How does a protein grip a surface where positive charges crowd around patches of hydrocarbon? That is the problem posed by this site on a RelE/StbE family addiction module toxin from Thermodesulfobacteriota. Its arginines have charged tips that need water or polar partners, while the leucines among them favor burial.

Target sequence: MIWRVEFDDRARKELRRLDRQAQANILRYLRDRICTPEDPRRFGDPLRKNMSGFWKYRTGPYRIICDIQECVVTVRIVRIGHRKNIYTT

Starting nanobody (VHH): QWQLVESGGGLVQAGGSLRLSCTASGFTFSISKMGWYRQTAGNEREWVALILASGTAYYADSVKGRFTISRDNAKNTVYLQMNSLKPEDTAVYYCTADVSDYEGLGSYSYWGQGTPVTVSS

Predicted starting complex, target first:
Amino acid sequence: MIWRVEFDDRARKELRRLDRQAQANILRYLRDRICTPEDPRRFGDPLRKNMSGFWKYRTGPYRIICDIQECVVTVRIVRIGHRKNIYTT
Amino acid sequence: QWQLVESGGGLVQAGGSLRLSCTASGFTFSISKMGWYRQTAGNEREWVALILASGTAYYADSVKGRFTISRDNAKNTVYLQMNSLKPEDTAVYYCTADVSDYEGLGSYSYWGQGTPVTVSS
């Protein structure tokens, strides 16, 4: 079973606003580290408080917030942004 | 346009071996994630093996210890060495690729046309 990655609409828009190199780096990170048979939590930090149940990945200056859906073996990306901007809801 | 061409399929006795090849063109092979899927009639495609650009390999439980995926970046080719073949390995085998600069989001795969493998008892 290989973990899949899906993007919600907000995360897709956030990704496409980044420069091309940032988009490529983030997609490669998700492809190579997350879309494998291994546990996707191994690279992430669980979030707390109003974001309880979500996970965060870090790649370079970027942060990726996701919902890890074990039952369907899917990591759903809900937010993508620069570390300076991602915490503004 | 990118292209994937599989070869090496055929008829083999149970316990035998085959080596599948998949040659890629039209994209930067050295940075791609490559894989193999297989499909029997009336069923969905089943994941078999995966090799990262780094060379790290993963296998489905049903083929661990019998199949080996490898890549040759100089030849733009990924291989599937299939040993100790069983009748249940009979399927059409598809090569797949996922490239990091591909605009499609998530686990996007490109597919070859497939190469049939038949394992007789």
């Amino acid at each position: 079973m290989i973990w899949r990655v899906e993007f919600d609409d907000r995360a897709r828009k956030e990704l496409r606003r980044l420069d091309r190199q940032a988009q490529a780096n983030i997609l490669r990170y998700l492809r190579d580290r997350i879309c494998t048979p291994e546990d996707p939590r191994r690279f992430g930090d669980p979030l707390r408080k109003n974001m309880s149940g979500f996970w965060k990945y870090r790649t370079g200056p970027y942060r990726i917030i996701c919902d890890i859906q074990e039952c369907v073996v899917t990591v759903r990306i809900v937010r993508i942004g620069h570390r300076k901007n991602i915490y503004t809801t | 346009q990118w292209q994937l061409v599989e070869s090496g399929g055929g008829l083999v006795q149970a316990g035998g071996s085959l080596r599948l090849s998949c040659t890629a063109s039209g994209f930067t092979f050295s940075i791609s994630k490559m894989g193999w899927y297989r499909q029997t009639a009336g069923n969905e495609r089943e994941w078999v093996a995966l090799i990262l650009a780094s060379g790290t390999a993963y296998y489905a439980d049903s083929v661990k210890g019998r199949f080996t995926i490898s890549r040759d970046n100089a030849k733009n080719t990924v291989y599937l060495q299939m040993n100790s073949l069983k009748p249940e390995d009979t399927a059409v085998y598809y090569c797949t690729a996922d490239v990091s600069d591909y605009e499609g989001l998530g686990s996007y795969s490109y597919w070859g046309q497939g190469t049939p493998v038949t394992v007789s008892s």

All structures and outcomes here are computed predictions, untested by experiment. Numbering runs sequentially along each chain, without an antibody scheme, and residues belong to the nanobody unless assigned to the target. Each mutant is built on and compared with the working design, meaning the best so far.

## S100I

Ser100, in the CDR3 loop, only grazes target Leu27, Arg28 and Arg31. Would one anticipate S100I to bind less well than the starting design?

Prediction: No, comparable binding is anticipated, and serine stays. Isoleucine rests against target Leu27 and Arg31, but Asp98 loses its packing with that arginine, so gain and loss may cancel.

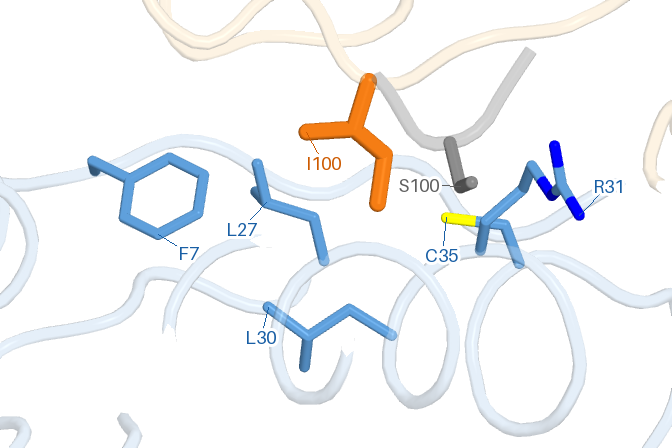
S100I near target Leu27 and Arg31, with the old binder overlaid on the new pose (old side chain gray, new orange, target residues blue). These views use one predicted model apiece and draw its polar contacts as dashes; some don't hold up in repeat predictions, and the text doesn't count them.

## E103D/G106Y

In CDR3, Glu103 has no steady target contact and Gly106 brushes target Leu27. What does E103D/G106Y do to binding?

Prediction: It greatly impairs binding, and neither replacement is kept. No reliable binding geometry emerges, and this pair alone cannot separate the shorter acid from the added ring.

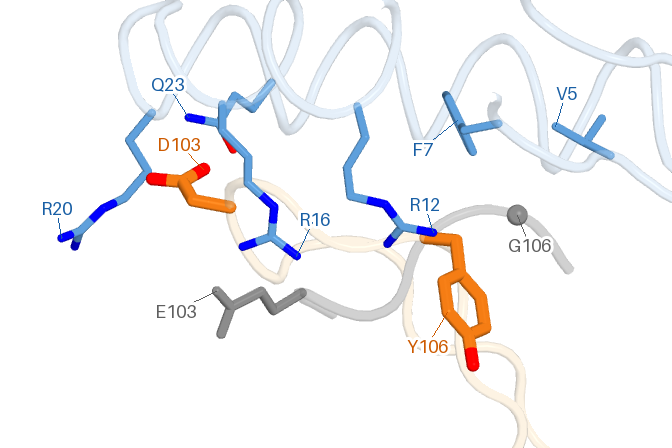
E103D/G106Y overlaid on the earlier pose, with target Val5, Phe7, Arg12, Arg16, Arg20 and Gln23.

## Y58L/D98A

Tyr58 in CDR2 lies across target Thr36, Pro37 and Glu38, hydrogen-bonding to the last. Asp98 in CDR3 leans on target Arg31. How is binding affected by Y58L/D98A?

Prediction: Very negatively, so the pair is dropped. The nanobody cannot be placed with confidence. Losing the aromatic ring, the negative charge or both could be responsible.

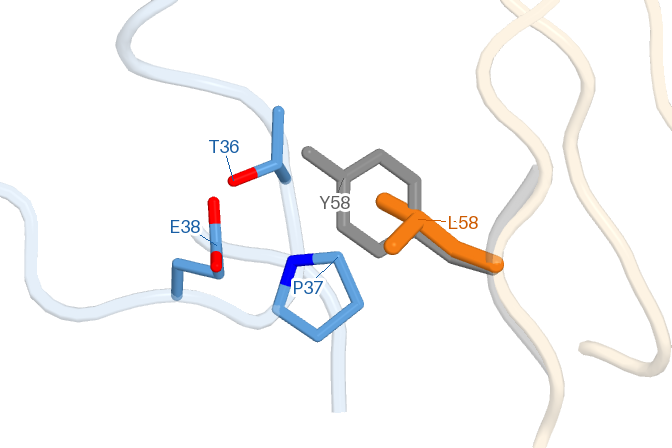
Y58L overlaid on the earlier pose, beside target Thr36, Pro37 and Glu38.

## G106Y

Gly106 makes only glancing contact with target Leu27. Would one anticipate weaker binding from G106Y alone?

Prediction: Yes, far weaker, with no dependable pose, so glycine stays. This replacement suffices to account for the earlier E103D/G106Y result. The loop may need glycine's flexibility or lack room for a ring.

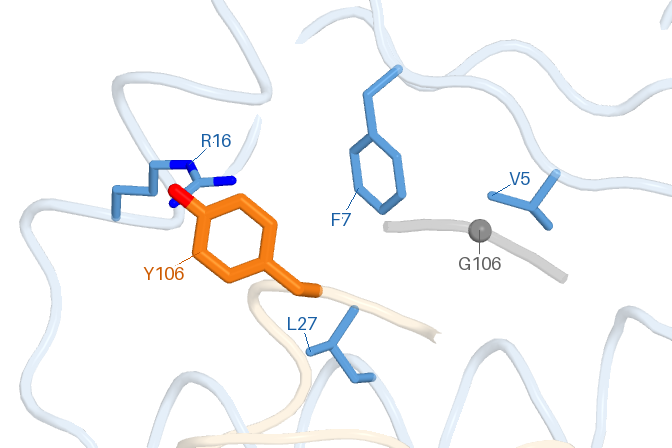
G106Y overlaid on the earlier pose, with target Val5, Phe7, Arg16 and Leu27.

## V99Q

Val99 in CDR3 hardly reaches target Arg31. What does V99Q do to binding?

Prediction: It severely impairs binding and is discarded. The arrangement of the complex becomes uncertain. So faint a contact does not explain this, though valine may help shape the loop.

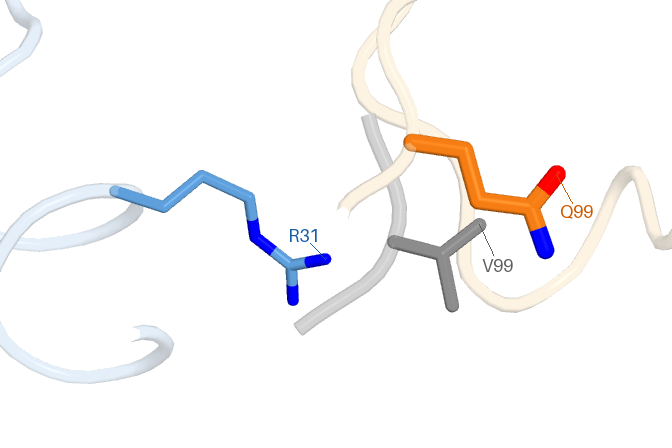
V99Q with target Arg31.

## I31D

Ile31 in CDR1 makes a backbone hydrogen bond to target Arg31. How is binding affected by I31D?

Prediction: Positively, and I31D enters the working design. Aspartate keeps the same backbone bond and adds no contact. Its negative charge plausibly suits the nearby target arginines better than hydrocarbon does.

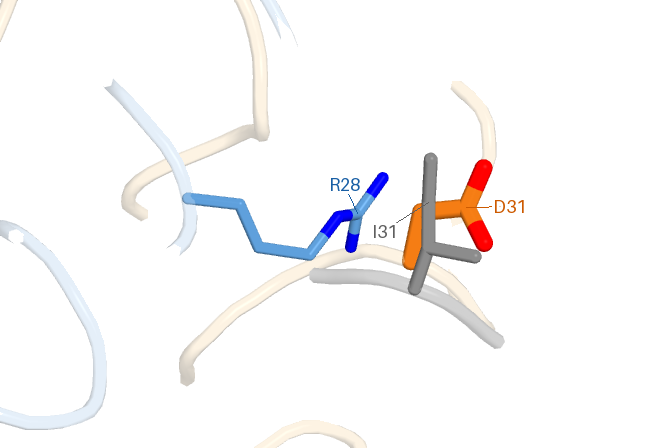
I31D with target Arg28.

## D98T

Asp98 now both rests against target Arg31 and makes a backbone hydrogen bond to it. Would one anticipate D98T to bind less well than the working design?

Prediction: Yes, much weaker binding is anticipated, and aspartate stays. No convincing pose remains. Threonine removes the charge and branches close to the backbone, either of which could upset the fit.

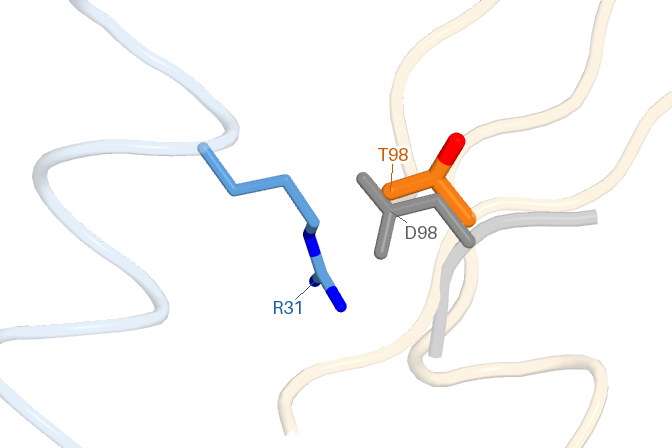
D98T with target Arg31.

## Y102R

Tyr102 in CDR3 lies against target Arg12 and hydrogen-bonds to it. What does Y102R do to binding?

Prediction: It impairs binding and is not retained. The new arginine contacts target Leu27 but sits close to target Arg20. Repulsion between like charges probably compounds the loss of tyrosine's contacts.

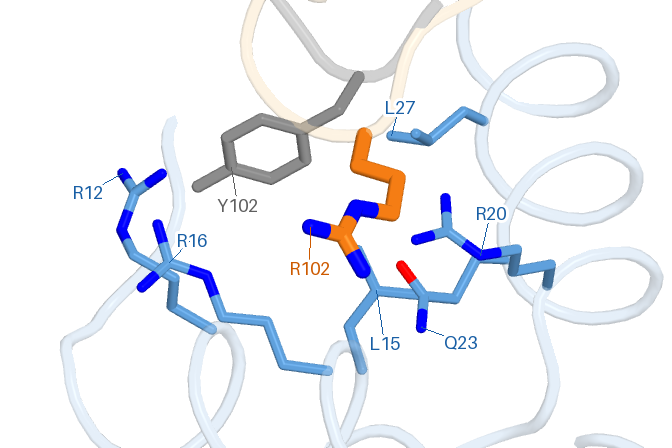
Y102R amid target residues including Arg12, Arg20 and Leu27.

## K33A/Y58R

Lys33 in CDR1 presses against target Arg31 and hydrogen-bonds to the backbone of target Arg31 and Cys35. Tyr58 covers the target's Thr36–Glu38 loop. How is binding affected by K33A/Y58R?

Prediction: Very negatively, and the working design stands. With two replacements and no trustworthy pose, the cost cannot be assigned to either.

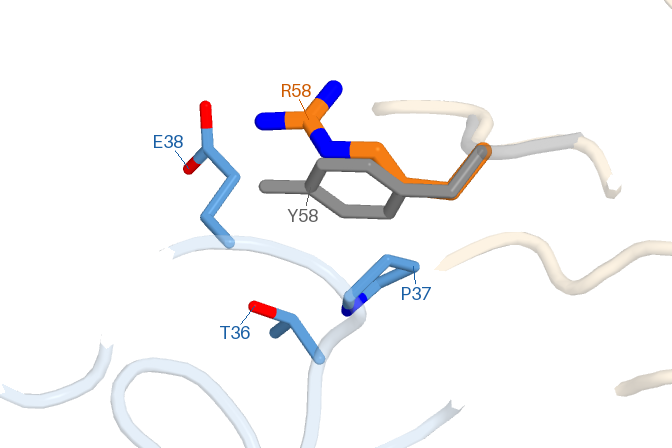
Y58R from K33A/Y58R overlaid on the earlier pose, with target Thr36, Pro37 and Glu38.

## Y58R/D98W

Tyr58 meets that same target loop, while Asp98 engages target Arg31. Would one anticipate weaker binding from Y58R/D98W?

Prediction: Yes, far weaker, and both are set aside. The complex has no well-defined geometry. Adding a positive charge while removing a negative one may suit this arginine-rich site poorly, as may tryptophan's bulk.

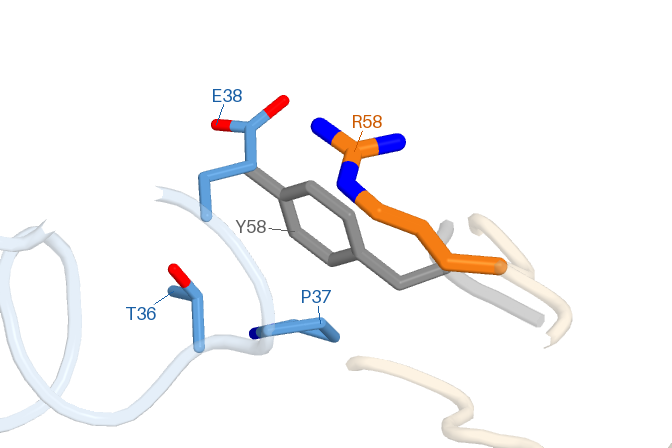
Y58R from Y58R/D98W, with target Thr36, Pro37 and Glu38.

## K33A/S100I

Lys33 bonds to the target backbone at Arg31 and Cys35, and Ser100 skims target Leu27, Arg28 and Arg31. What does K33A/S100I do to binding?

Prediction: It enhances binding, and both replacements are carried forward. Ala33 gives up the hydrogen bonds but still touches target Arg31, while Ile100 settles against all three residues that serine skimmed. Tyr102 gains a backbone hydrogen bond to target Arg12, plus packing and a hydrogen bond with target Gln23. Asp98 loses its packing against target Arg31.

Removing lysine may ease repulsion and let isoleucine fit. However, S100I alone was neutral before I31D, and K33A has not been isolated, so the credit belongs to the pair.

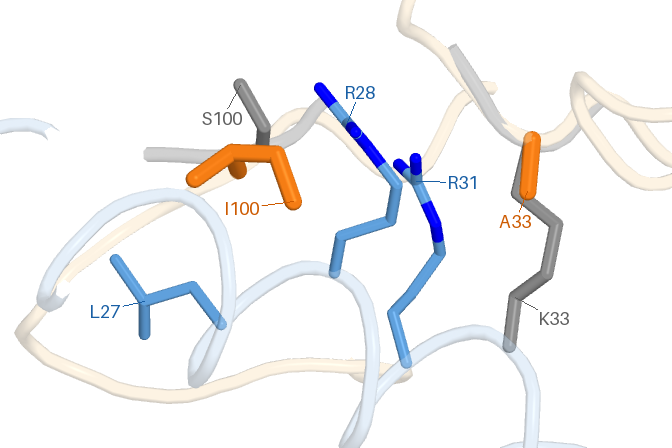
K33A/S100I with target Leu27, Arg28 and Arg31, the old binder overlaid on the new pose.

## Y58R

Tyr58 still lies along target Thr36, Pro37 and Glu38. How is binding affected by Y58R alone?

Prediction: Very negatively, with no reliable placement, so tyrosine stays. Although arginine could in principle pair with target Glu38, a flat ring against the proline seems to matter more.

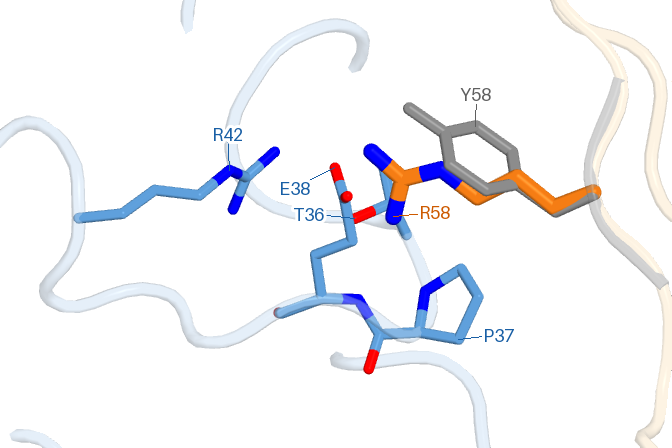
Y58R overlaid on the earlier pose, with target Thr36, Pro37, Glu38 and Arg42.

## S32W

Ser32 in CDR1 just reaches target Arg31. Would one anticipate S32W to bind less well than the working design?

Prediction: Yes, much less well, and it is dropped. Tryptophan packs against target Arg31, Leu52 gains target Thr36, and Ile100 gains target Leu30 and Cys35. But Asp98 loses its backbone bond to target Arg31, Ile100 leaves target Leu27, and Tyr102 stops packing against target Gln23. The ring apparently displaces contacts worth more than those it creates.

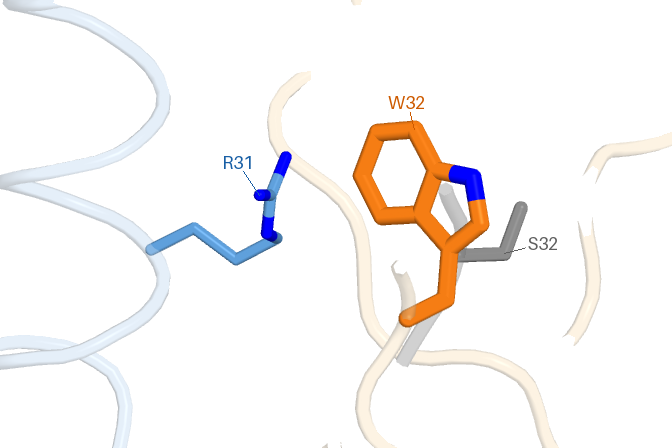
S32W with target Arg31.

## L50Y/Y58L

In CDR2, Leu50 touches target Ile2 and Tyr58 covers the target's Thr36–Glu38 loop. What does swapping them, L50Y/Y58L, do to binding?

Prediction: It greatly impairs binding, leaving no credible pose, and is rejected. Neither replacement is isolated, but every mutant lacking Tyr58 has fared badly, suggesting that the ring is needed where it is.

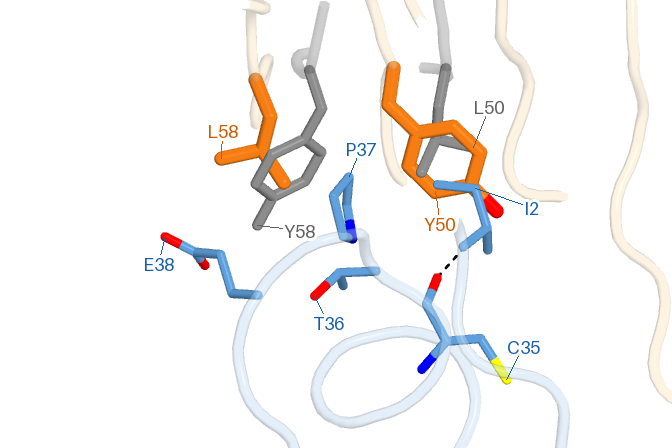
L50Y/Y58L with target Ile2 and Cys35 through Glu38.

## I100W

Ile100 sits against target Leu27, Arg28 and Arg31. How is binding affected by I100W?

Prediction: Negatively, so isoleucine stays. The nanobody shifts, with tryptophan contacting target Val5, Leu27, Arg31 and Cys35. Tyr102 gains a hydrogen bond to target Arg31, and Leu105 reaches target Leu15 and Arg16. However, Asp98 and Tyr102 lose their backbone bonds to the target, and Tyr102 leaves target Leu15. Tryptophan is probably too large to preserve the surrounding fit.

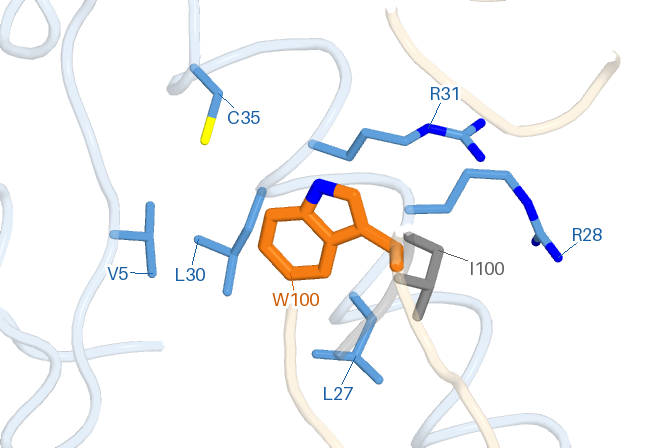
I100W amid target residues including Val5, Leu27, Arg31 and Cys35.

## L105W

Leu105 in CDR3 nestles against target Val5, Leu30 and Arg31, with a backbone-to-backbone hydrogen bond to that valine. Would one anticipate weaker binding from L105W?

Prediction: No, comparable binding is anticipated, and leucine is retained. Tryptophan instead meets target Phe7 and Leu27, and Asp31 gains a salt bridge with target Arg31. Tyr102 loses contacts with target Arg12, Leu15 and Gln23, perhaps offsetting the gains.

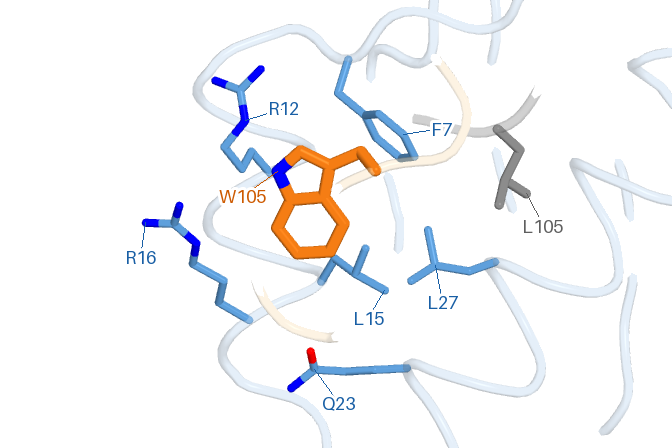
L105W near target Phe7 and Leu27, with the old binder overlaid on the new pose.

## S107I

Ser107 in CDR3 lightly touches target Arg4. What does S107I do to binding?

Prediction: It greatly enhances binding and joins the working design. The pose shifts, and isoleucine takes over the patch of target Val5, Leu30 and Arg31 previously held by Leu105. Asp31 and Asp98 form salt bridges with target Arg31 and Arg4, respectively, and Leu50 gains target Thr36.

Asp98 and Tyr102 lose their backbone bonds, and Tyr102 leaves target Leu15. Hydrophobic burial together with the new charge pairs likely outweighs these losses.

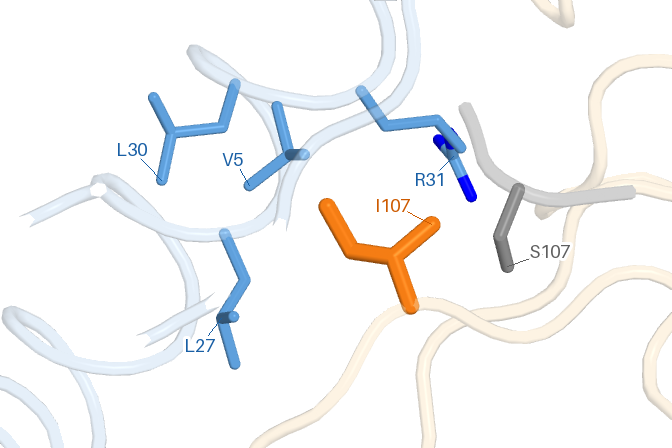
S107I with target Val5, Leu27, Leu30 and Arg31, the old binder overlaid on the new pose.

## E103Q

Glu103 now makes a backbone hydrogen bond to target Arg16. How is binding affected by E103Q?

Prediction: It isn't, really, and glutamate stays. Glutamine keeps the same bond, suggesting that side-chain charge matters little here.

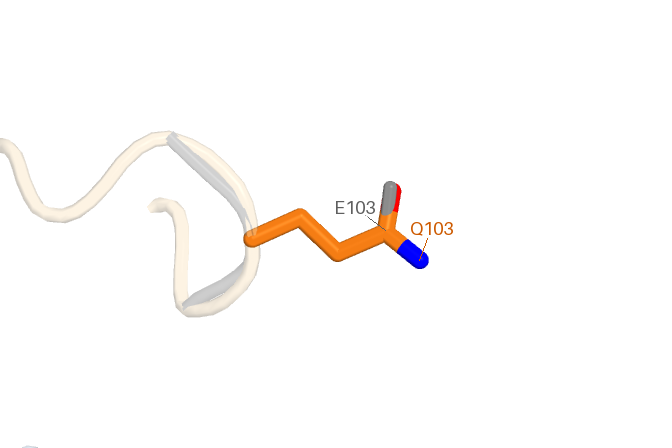
E103Q, with no target residue near enough to be drawn.

## What this target asks of a binder

The best design overall carries I31D/K33A/S100I/S107I. It is predicted to bind far better than the start, with a confidently modelled interface.

Final sequence: QWQLVESGGGLVQAGGSLRLSCTASGFTFSDSAMGWYRQTAGNEREWVALILASGTAYYADSVKGRFTISRDNAKNTVYLQMNSLKPEDTAVYYCTADVIDYEGLGIYSYWGQGTPVTVSS

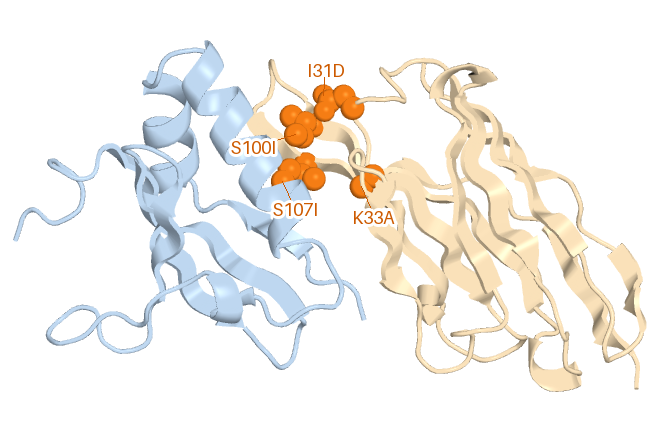
The whole final complex, with the target pale blue, the nanobody pale orange and side chains that differ from the start as orange spheres.

The predictions favor branched hydrophobic side chains flanked by acids. Ile100 covers target Leu27, Arg28 and Arg31, Ile107 covers target Val5, Leu30 and Arg31, and Leu105, where tryptophan was tolerated earlier, meets target Leu15, Arg16 and Gln23. Asp31 pairs with target Arg28 and Arg31, and Asp98 with target Arg4.

Framework Trp47, Leu50 and aromatic Tyr58 together hold target Ile2 and the target's Thr36–Glu38 loop. Hydrogen bonds link Tyr102 to target Arg28, Ser109 to target Arg4, and the backbone of residues 103–105 to target Arg12 and Arg16.

The predictions also favor keeping Ser32 and Gly106 small, retaining Val99 and combining Ala33 with Ile100. They argue against arginine at 58 or 102, against giving up Asp98, and against large rings at 32, 100 or 106.